Replacements in an antibody Fv modelled against Deinococcus acyl-CoA-binding protein

Target sequence: MTSDIQAAFVRAQQDAQTLSKKPSNDVMLRLYALYKQGSGGDAGTERPGGFDFVGAAKYDAWDALRGKSTEDAQREYIELVRSLQAGS

Starting Fv: VH: EVQLVESGGGLIQPGGSLRLSCAASGLTFDFDRMSWVRQAPGKGLEWVSVLGWGGFTNYAGSVKGRFTISRDNSKNTLYLQMNSLRAEDTAVYYCARGDMLLFIDVWGQGTTVTVSS VL: DIQMTQSPSSLSASVGDRVTITCRASQSIDDDLNWYQQKPGKAPKLLIYAASSLQSGVPSRFSGSGSGTDFTLTISSLQPEDFATYYCQQDGRLPGFTFGPGTKVDIK

Predicted complex (target, then binder):
């Protein structure tokens, strides 16, 4: 069961990179956040500062998932990628 | 700070092989897309290959089957193995990092490959 | 695959001029268009991402606009350090990303 989710999570990571059309920036941020949460859990405390707007957006999206289990993040990542494949 | 330093370029005969290295510092390859981009003398930029997250790789049609992108995480180094080299592969080869938005925000300084008899 | 074109291929301009460079994609790429500056013997440098977003450390005289298939890079008042070649690049359609052929901006 757990190994099936991990395998599906790894496959979904590759499938996200073969979509014919790149997802919107909001969807890309959500994919990033779910990937980070599903791979390593909660964001650390160091938020990018200054004029690193992309880095700050990435951190904020990841930090918004604080407390979500790695397995739940992996499931949500898989579901999001599958929905993007279906709607392509 | 992220830095990319290419090496391994040189003069090689047609049909030969060469391996380029790109030493990265100040980054992890978590969600980033690492790329090779080349520029022939007096010409524009041409994407060659990408290594993404989850082991994803892709290649431009002109190099598919001849070039292989890979990574050694213990050395934090990206590679481009180039086989069956042709004169049209002559170029400066740049190592490049693409963000999750797929743009390239960090470039190395390039390494020159010359394929000539 | 998506083909990218740029216009003009080259131009001559004076310091202080307003410079406009256009880029066209063969099919819609939404706002997934980036602009790079390259000086001779140097690696390219990112200027604009997502059609109109200014990269950190890039002067505000650079701006980008457009969506779909037609995009514009504008330099509002050309400076001596802006003489370079400018490339557009799409990253909205797989299997890879595609560069335009470049626009050379020379001193008049």
């Amino acid at each position: 069961m757990t190994s099936d989710i991990q395998a599906a999570f790894v496959r979904a990571q590759q499938d996200a990179q073969t979509l014919s059309k790149k997802p919107s920036n909001d969807v890309m941020l959500r994919l990033y956040a779910l990937y980070k949460q599903g791979s390593g859990g909660d964001a650390g405390t160091e938020r990018p500062g200054g004029f690193d707007f992309v880095g700050a957006a990435k951190y904020d999206a990841w930090d918004a998932l604080r407390g979500k289990s790695t397995e739940d993040a992996q499931r949500e990542y898989i579901e999001l990628v599958r929905s993007l494949q279906a709607g392509s | 700070e992220v830095q990319l330093v290419e090496s391994g370029g040189g003069l090689i005969q047609p049909g030969g092989s060469l391996r380029l290295s790109c030493a990265a510092s100040g980054l992890t390859f978590d969600f980033d897309r690492m790329s090779w981009v080349r520029q022939a003398p007096g010409k524009g930029l041409e994407w060659v290959s990408v290594l993404g997250w989850g082991g994803f790789t892709n290649y431009a049609g002109s190099v598919k089957g001849r070039f292989t992108i890979s990574r050694d995480n213990s050395k934090n180094t990206l590679y481009l193995q180039m086989n069956s080299l042709r004169a049209e592969d002559t170029a400066v080869y740049y190592c490049a990092r693409g963000d999750m938005l797929l743009f390239i925000d960090v470039w190395g300084q390039g390494t020159t490959v010359t394929v000539s008899s | 695959d998506i083909q990218m074109t740029q216009s003009p291929s080259s131009l001559s301009a004076s310091v202080g001029d307003r410079v406009t460079i256009t880029c066209r994609a063969s099919q819609s790429i939404d706002d997934d268009l980036n602009w790079y500056q390259q000086k001779p013997g140097k690696a390219p440098k990112l200027l604009i991402y997502a059609a109109s977003s200014l990269q950190s450390g890039v002067p505000s005289r650079f701006s980008g606009s457009g969506s779909g298939t037609d995009f514009t890079l504008t330099i509002s008042s050309l400076q001596p350090e802006d003489f370079a070649t400018y490339y557009c690049q799409q990253d909205g359609r797989l299997p890879g990303f595609t560069f335009g052929p470049g626009t050379k901006v020379d001193i008049k």

The site comprised helical faces of the target, including Gln17, Met28, Tyr32, Tyr35, Lys36 and Lys58, and a loop from Thr18 to Pro23 carrying Lys21 and Lys22. Nobody measured binding; every structure and effect here came from a prediction model. Numbering runs sequentially along each chain, and the parent sequence means the best design at that point.

Changing light-chain aspartate 91 to tryptophan was predicted to make no difference to binding. A salt bridge with target Lys22 became packing against the same lysine. An aromatic ring can lie along a lysine's hydrocarbon stem, which may have compensated. The parent stayed.

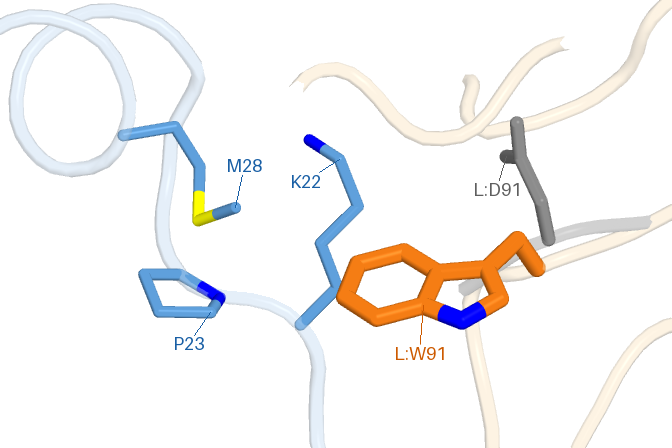
Light-chain aspartate 91 to tryptophan near target Lys22, Pro23 and Met28, with the old side chain gray, the new one orange and target residues blue. Here and below, any dashes link polar atoms that lie close in one sampled model; a bond that most other predictions lack is treated as absent in the text.

The next candidate combined heavy-chain phenylalanine 31 to tyrosine, heavy-chain phenylalanine 56 to leucine and light-chain serine 56 to tyrosine, and the modelled effect on binding was detrimental. Heavy-chain Phe31 had packed against target Leu31, Tyr32 and Tyr35, whereas tyrosine lay against Lys36, perhaps because its hydroxyl suited that hydrophobic patch poorly. The leucine traded target Thr18 for Gln14, and the light-chain tyrosine reached target Phe51. No single replacement could be blamed, and none was kept.

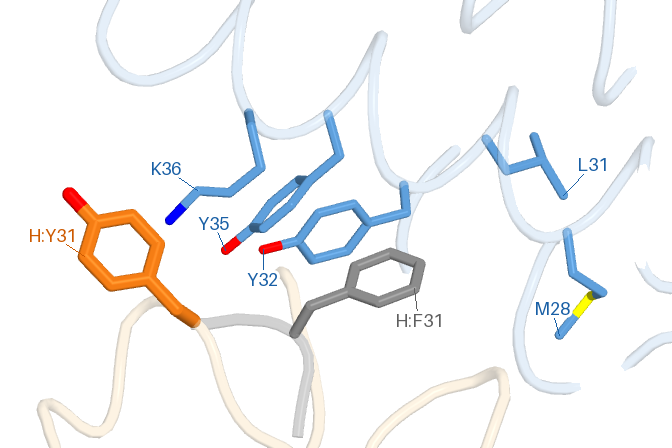
Heavy-chain phenylalanine 31 to tyrosine, with target Leu31, Tyr32, Tyr35 and Lys36.

A candidate with heavy-chain arginine 33 to serine, glycine 52 to threonine and aspartate 99 to glutamate showed far poorer predicted binding. Positions 33 and 52 had only grazed target Gln17, while the aspartate had paired with target Lys58. The model found no reliable placement for this Fv, which left the cause unclear and the parent in place.

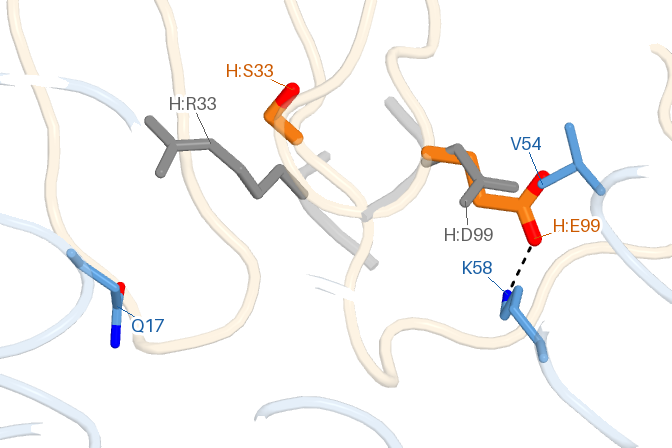
Heavy-chain aspartate 99 to glutamate and arginine 33 to serine, with target Gln17, Val54 and Lys58.

With heavy-chain phenylalanine 31 to isoleucine, light-chain aspartate 91 to threonine and light-chain glycine 92 to aspartate, the Fv was expected to bind less avidly than the parent sequence. Isoleucine kept target Tyr32 and Tyr35 but missed Leu31. Threonine gave up the salt bridge to target Lys22, while the new aspartate formed one with Lys21. As in the other position 31 candidate, heavy-chain Trp53 lost its hydrogen bond to target Tyr77, hinting that the phenylalanine helped seat it. The set was dropped.

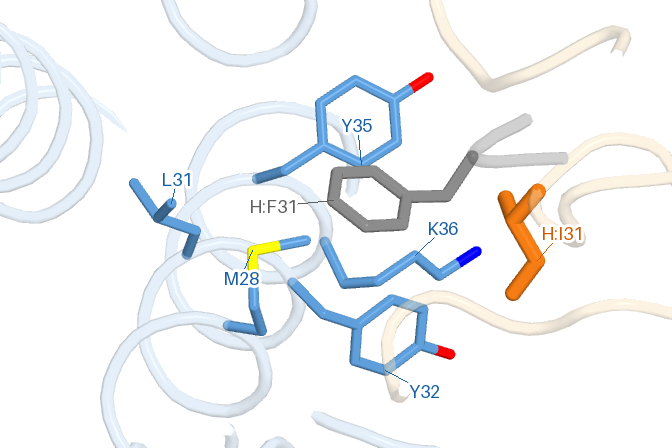
Heavy-chain phenylalanine 31 to isoleucine, with target Leu31, Tyr32 and Tyr35.

Predicted binding strength for heavy-chain methionine 100 to glycine was higher than for the parent. Methionine had packed against target Met28, Leu29, Tyr32 and Lys58; glycine hardly reached Met28. Heavy-chain Asp30 gained a hydrogen bond to target Tyr35. Losing so much packing usually costs something, so the methionine may have crowded the site, or glycine may have let CDR-H3 relax. This became the parent sequence.

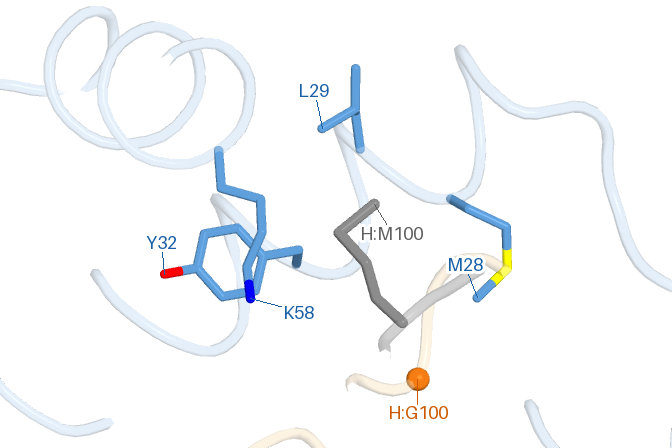
Heavy-chain methionine 100 to glycine, with target Met28, Leu29, Tyr32 and Lys58.

Replacing light-chain glycine 92 with tyrosine was predicted to make binding much weaker. The backbone hydrogen bond to target Lys22 survived and the ring packed against Lys21, but light-chain Arg93 and Leu94 lost their contacts with target Lys21 and Thr18, respectively. Possibly this version of CDR-L3 could not take the bulk without shifting. The parent was retained.

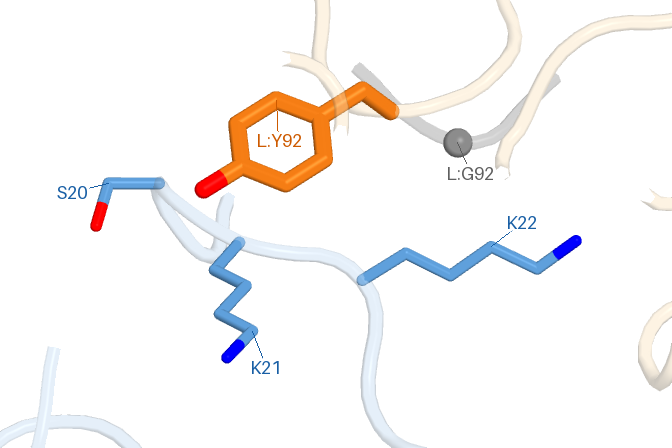
Light-chain glycine 92 to tyrosine, with target Ser20, Lys21 and Lys22.

The computed effect of light-chain proline 95 to alanine on binding was favorable. Proline had made no lasting contact, whereas alanine formed a backbone-to-backbone hydrogen bond with target Gln17. Proline lacks an amide hydrogen and restricts its loop, so removing it plausibly enabled that bond. Light-chain Leu94 also settled against target Gln17, and light-chain Arg93 left the like charge of target Lys21. The alanine was carried forward.

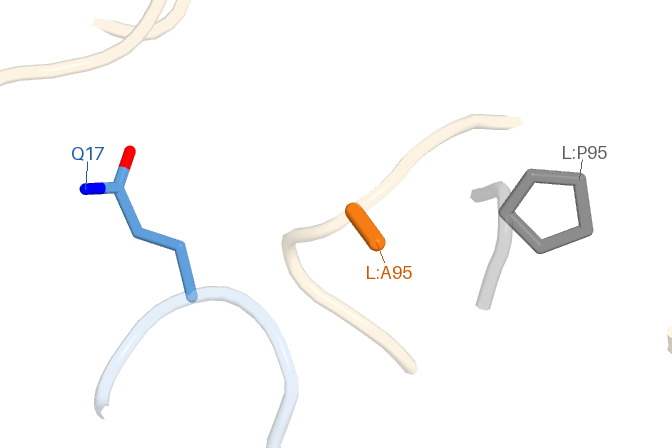
Light-chain proline 95 to alanine beside target Gln17, with the old binder laid onto the new pose.

The candidate with light-chain aspartate 32 to asparagine, serine 53 to threonine and glycine 92 to tyrosine showed essentially unchanged predicted binding. Asparagine lost the salt bridge to target Lys22, position 53 stayed out of contact, and tyrosine again packed against target Lys21. Its earlier penalty was absent, perhaps thanks to light-chain Ala95 or the accompanying replacements. The parent stayed.

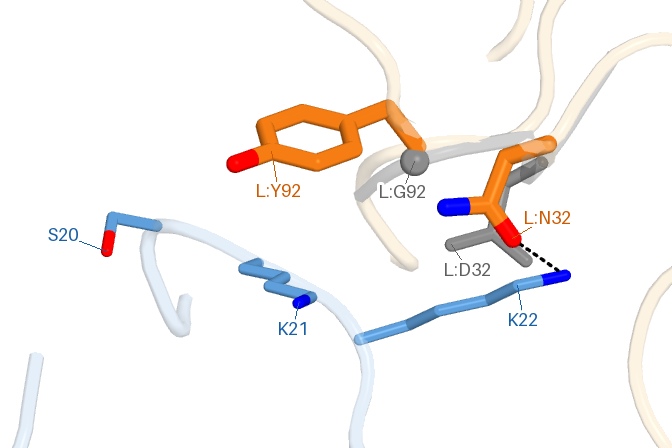
Light-chain glycine 92 to tyrosine and aspartate 32 to asparagine, with target Ser20, Lys21 and Lys22.

With light-chain aspartate 32 to asparagine alone, the Fv was expected to bind about as avidly as the parent, which was kept. The salt bridge to target Lys22 dwindled to a glancing contact. Light-chain Asp91 remained available to that lysine, probably making this charge redundant.

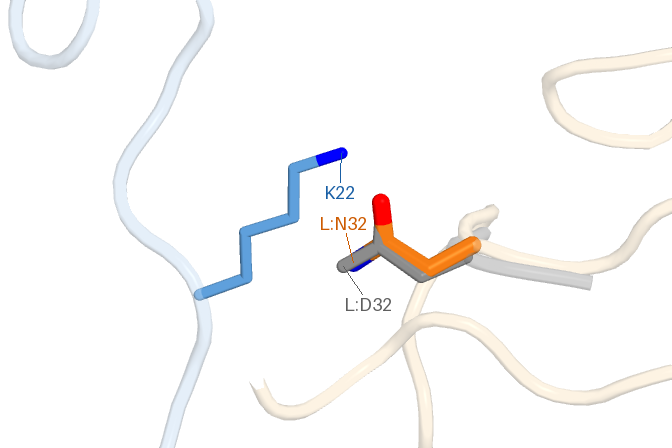
Light-chain aspartate 32 to asparagine beside target Lys22.

Modelled binding strength for heavy-chain aspartate 30 to proline was far lower than for the parent. The aspartate had packed and formed a salt bridge with target Lys36; with proline, no dependable complex emerged. Beyond removing the charge, proline may have distorted CDR-H1 right beside heavy-chain Phe31. It was discarded.

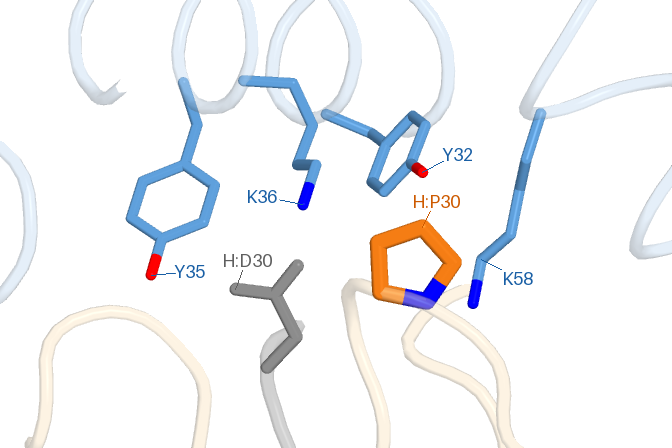
Heavy-chain aspartate 30 to proline laid onto the earlier pose, with target Tyr32, Tyr35, Lys36 and Lys58.

Changing heavy-chain leucine 101 to valine was predicted to leave binding about the same. Both packed against target Met28, Leu29 and Lys58, and valine added a backbone hydrogen bond to Lys22. The shorter hydrophobic side chain apparently sufficed, but it was not adopted.

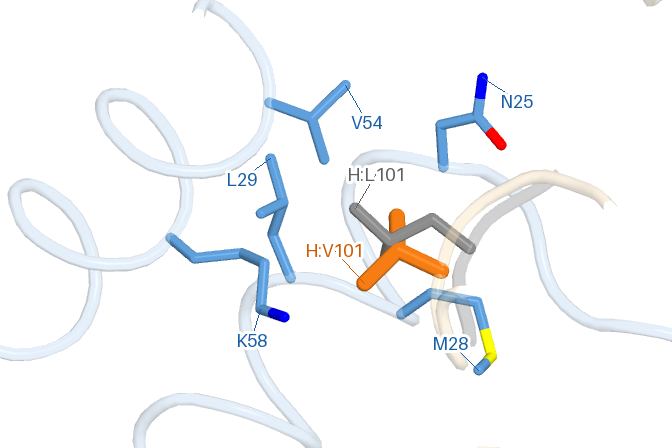
Heavy-chain leucine 101 to valine, with target Met28, Leu29 and Lys58.

The joint effect of heavy-chain aspartate 30 to isoleucine, light-chain serine 28 to glutamine and light-chain alanine 95 to glutamine on predicted binding was neutral. Isoleucine lost the salt bridge to target Lys36, and position 28 still only brushed target Lys21. Light-chain Gln95 traded the bond to target Gln17 for hydrogen bonds to the Thr18 and Leu19 backbone. Gains may have masked losses, but the result suggested that proline's harm at heavy-chain position 30 went beyond charge. The parent stood.

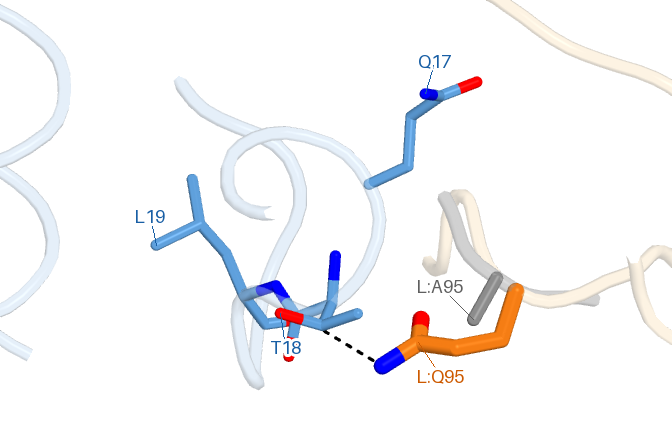
Light-chain alanine 95 to glutamine, with target Gln17, Thr18 and Leu19.

The light-chain leucine 94 to phenylalanine candidate showed poorer computed binding. The ring kept leucine's contacts with target Gln17, Lys22 and Met28 and added Ala16 and Pro23. However, heavy-chain Asp30 and Phe56 lost packing on target Lys36 and Gln14, respectively, as though the larger residue had nudged the Fv out of position. Leucine stayed.

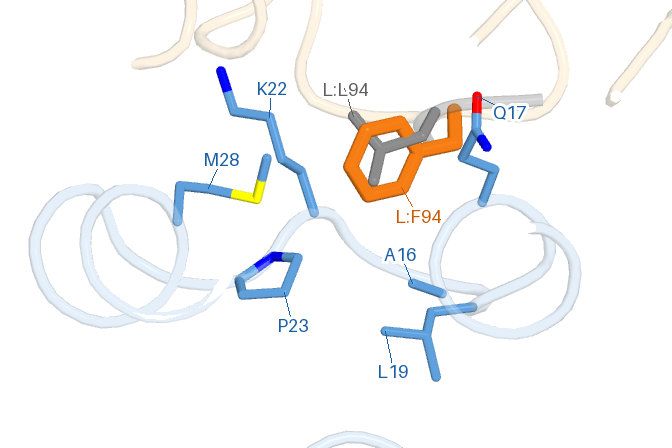
Light-chain leucine 94 to phenylalanine, with target Ala16, Gln17, Lys22, Pro23 and Met28.

With heavy-chain glycine 55 to alanine, heavy-chain phenylalanine 56 to serine and light-chain aspartate 32 to arginine, the Fv was expected to bind far less avidly than the parent. The glycine had sat at the edge of target Gln14, the phenylalanine had covered Gln14, Gln17 and Thr18, and the aspartate had paired with Lys22. No convincing pose resulted. Lost aromatic packing and a positive charge facing a lysine were both plausible causes, and the set was dropped.

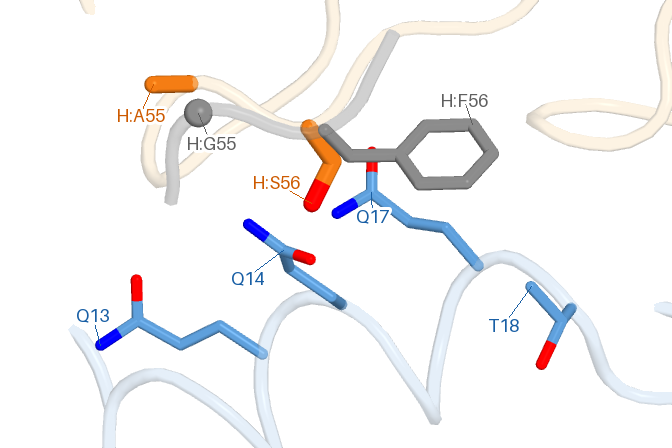
Heavy-chain phenylalanine 56 to serine and glycine 55 to alanine laid onto the earlier pose, with target Gln13, Gln14, Gln17 and Thr18.

Predicted binding strength with light-chain aspartate 32 to asparagine, glycine 92 to tyrosine and phenylalanine 97 to valine was higher than for the parent. Again asparagine gave up the salt bridge to target Lys22 and tyrosine packed against Lys21. Heavy-chain Arg33 moved away from target Lys22 and hydrogen-bonded to Gln17, and heavy-chain Trp53 and Asp99 gained packing on target Met28 and Val54, respectively. The similar candidate with light-chain Thr53 instead of Val97 had been neutral, so the valine, which made no steady target contact, may have helped indirectly. All three entered the parent sequence.

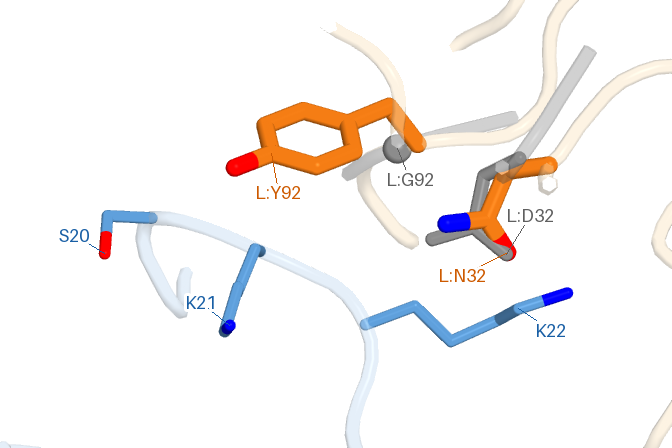
Light-chain glycine 92 to tyrosine and aspartate 32 to asparagine, with target Ser20, Lys21 and Lys22.

Adding heavy-chain phenylalanine 31 to leucine, light-chain asparagine 32 to proline and light-chain arginine 93 to histidine was predicted to make binding much weaker. The packing of position 31 against target Met28, Tyr32 and Tyr35 vanished, and proline lost asparagine's faint contact with Lys22. Histidine kept a hydrogen bond to the target Ser20 backbone but no longer packed there. The lost ring or a proline-strained CDR-L1 could each have contributed. None was kept.

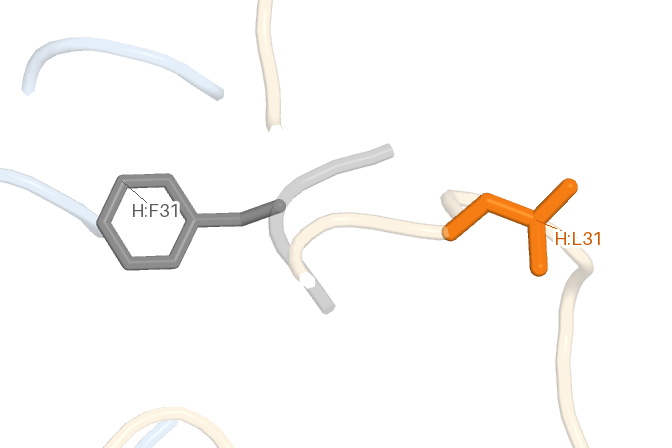
Heavy-chain phenylalanine 31 to leucine, with the old binder laid onto the new pose and no target residue close enough to draw.

The best design therefore carried heavy-chain Gly100 and light-chain Asn32, Tyr92, Ala95 and Val97. Its interface was modelled with confidence, and its predicted binding was far better than at the start.

Final Fv: VH: EVQLVESGGGLIQPGGSLRLSCAASGLTFDFDRMSWVRQAPGKGLEWVSVLGWGGFTNYAGSVKGRFTISRDNSKNTLYLQMNSLRAEDTAVYYCARGDGLLFIDVWGQGTTVTVSS VL: DIQMTQSPSSLSASVGDRVTITCRASQSIDDNLNWYQQKPGKAPKLLIYAASSLQSGVPSRFSGSGSGTDFTLTISSLQPEDFATYYCQQDYRLAGVTFGPGTKVDIK

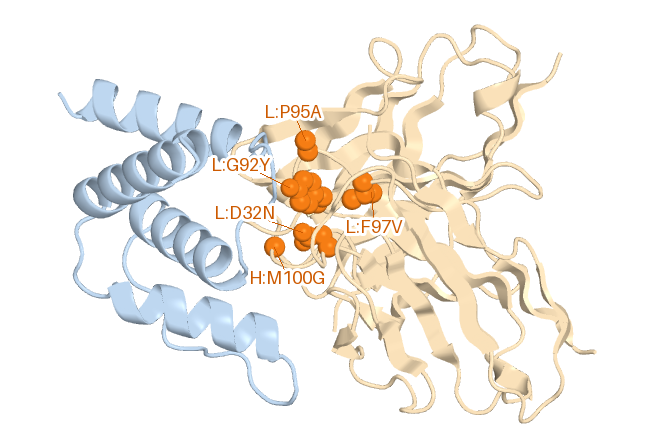
The final complex, with the target pale blue, the binder pale orange and side chains differing from the start as orange spheres.

Overall, the predictions favored aromatic packing on the target's helices: heavy-chain Phe31 against Met28, Tyr32 and Tyr35, Trp53 against Gln13, Gln17, Met28 and Tyr35, and Phe56 against Gln14, Gln17 and Thr18. That evidence was indirect, since Trp53 was never replaced and the others only in combinations. In the heavy chain, glycine beat methionine at 100, and leucine or valine suited 101. In the light chain, the predictions favored leucine at 94, a non-proline residue able to hydrogen-bond at 95, and a backbone bond from 92 to target Lys22, with tyrosine there only in the right company.

Aspartates met the target's lysines, with light-chain 30 at Lys21, light-chain 91 at Lys22, heavy-chain 30 at Lys36 and heavy-chain 32 at Lys58, although some individual salt bridges appeared dispensable. The predictions argued against proline at heavy-chain 30, phenylalanine at light-chain 94 and, less certainly, proline or arginine at light-chain 32 or any loss of the heavy-chain phenylalanines at 31 and 56.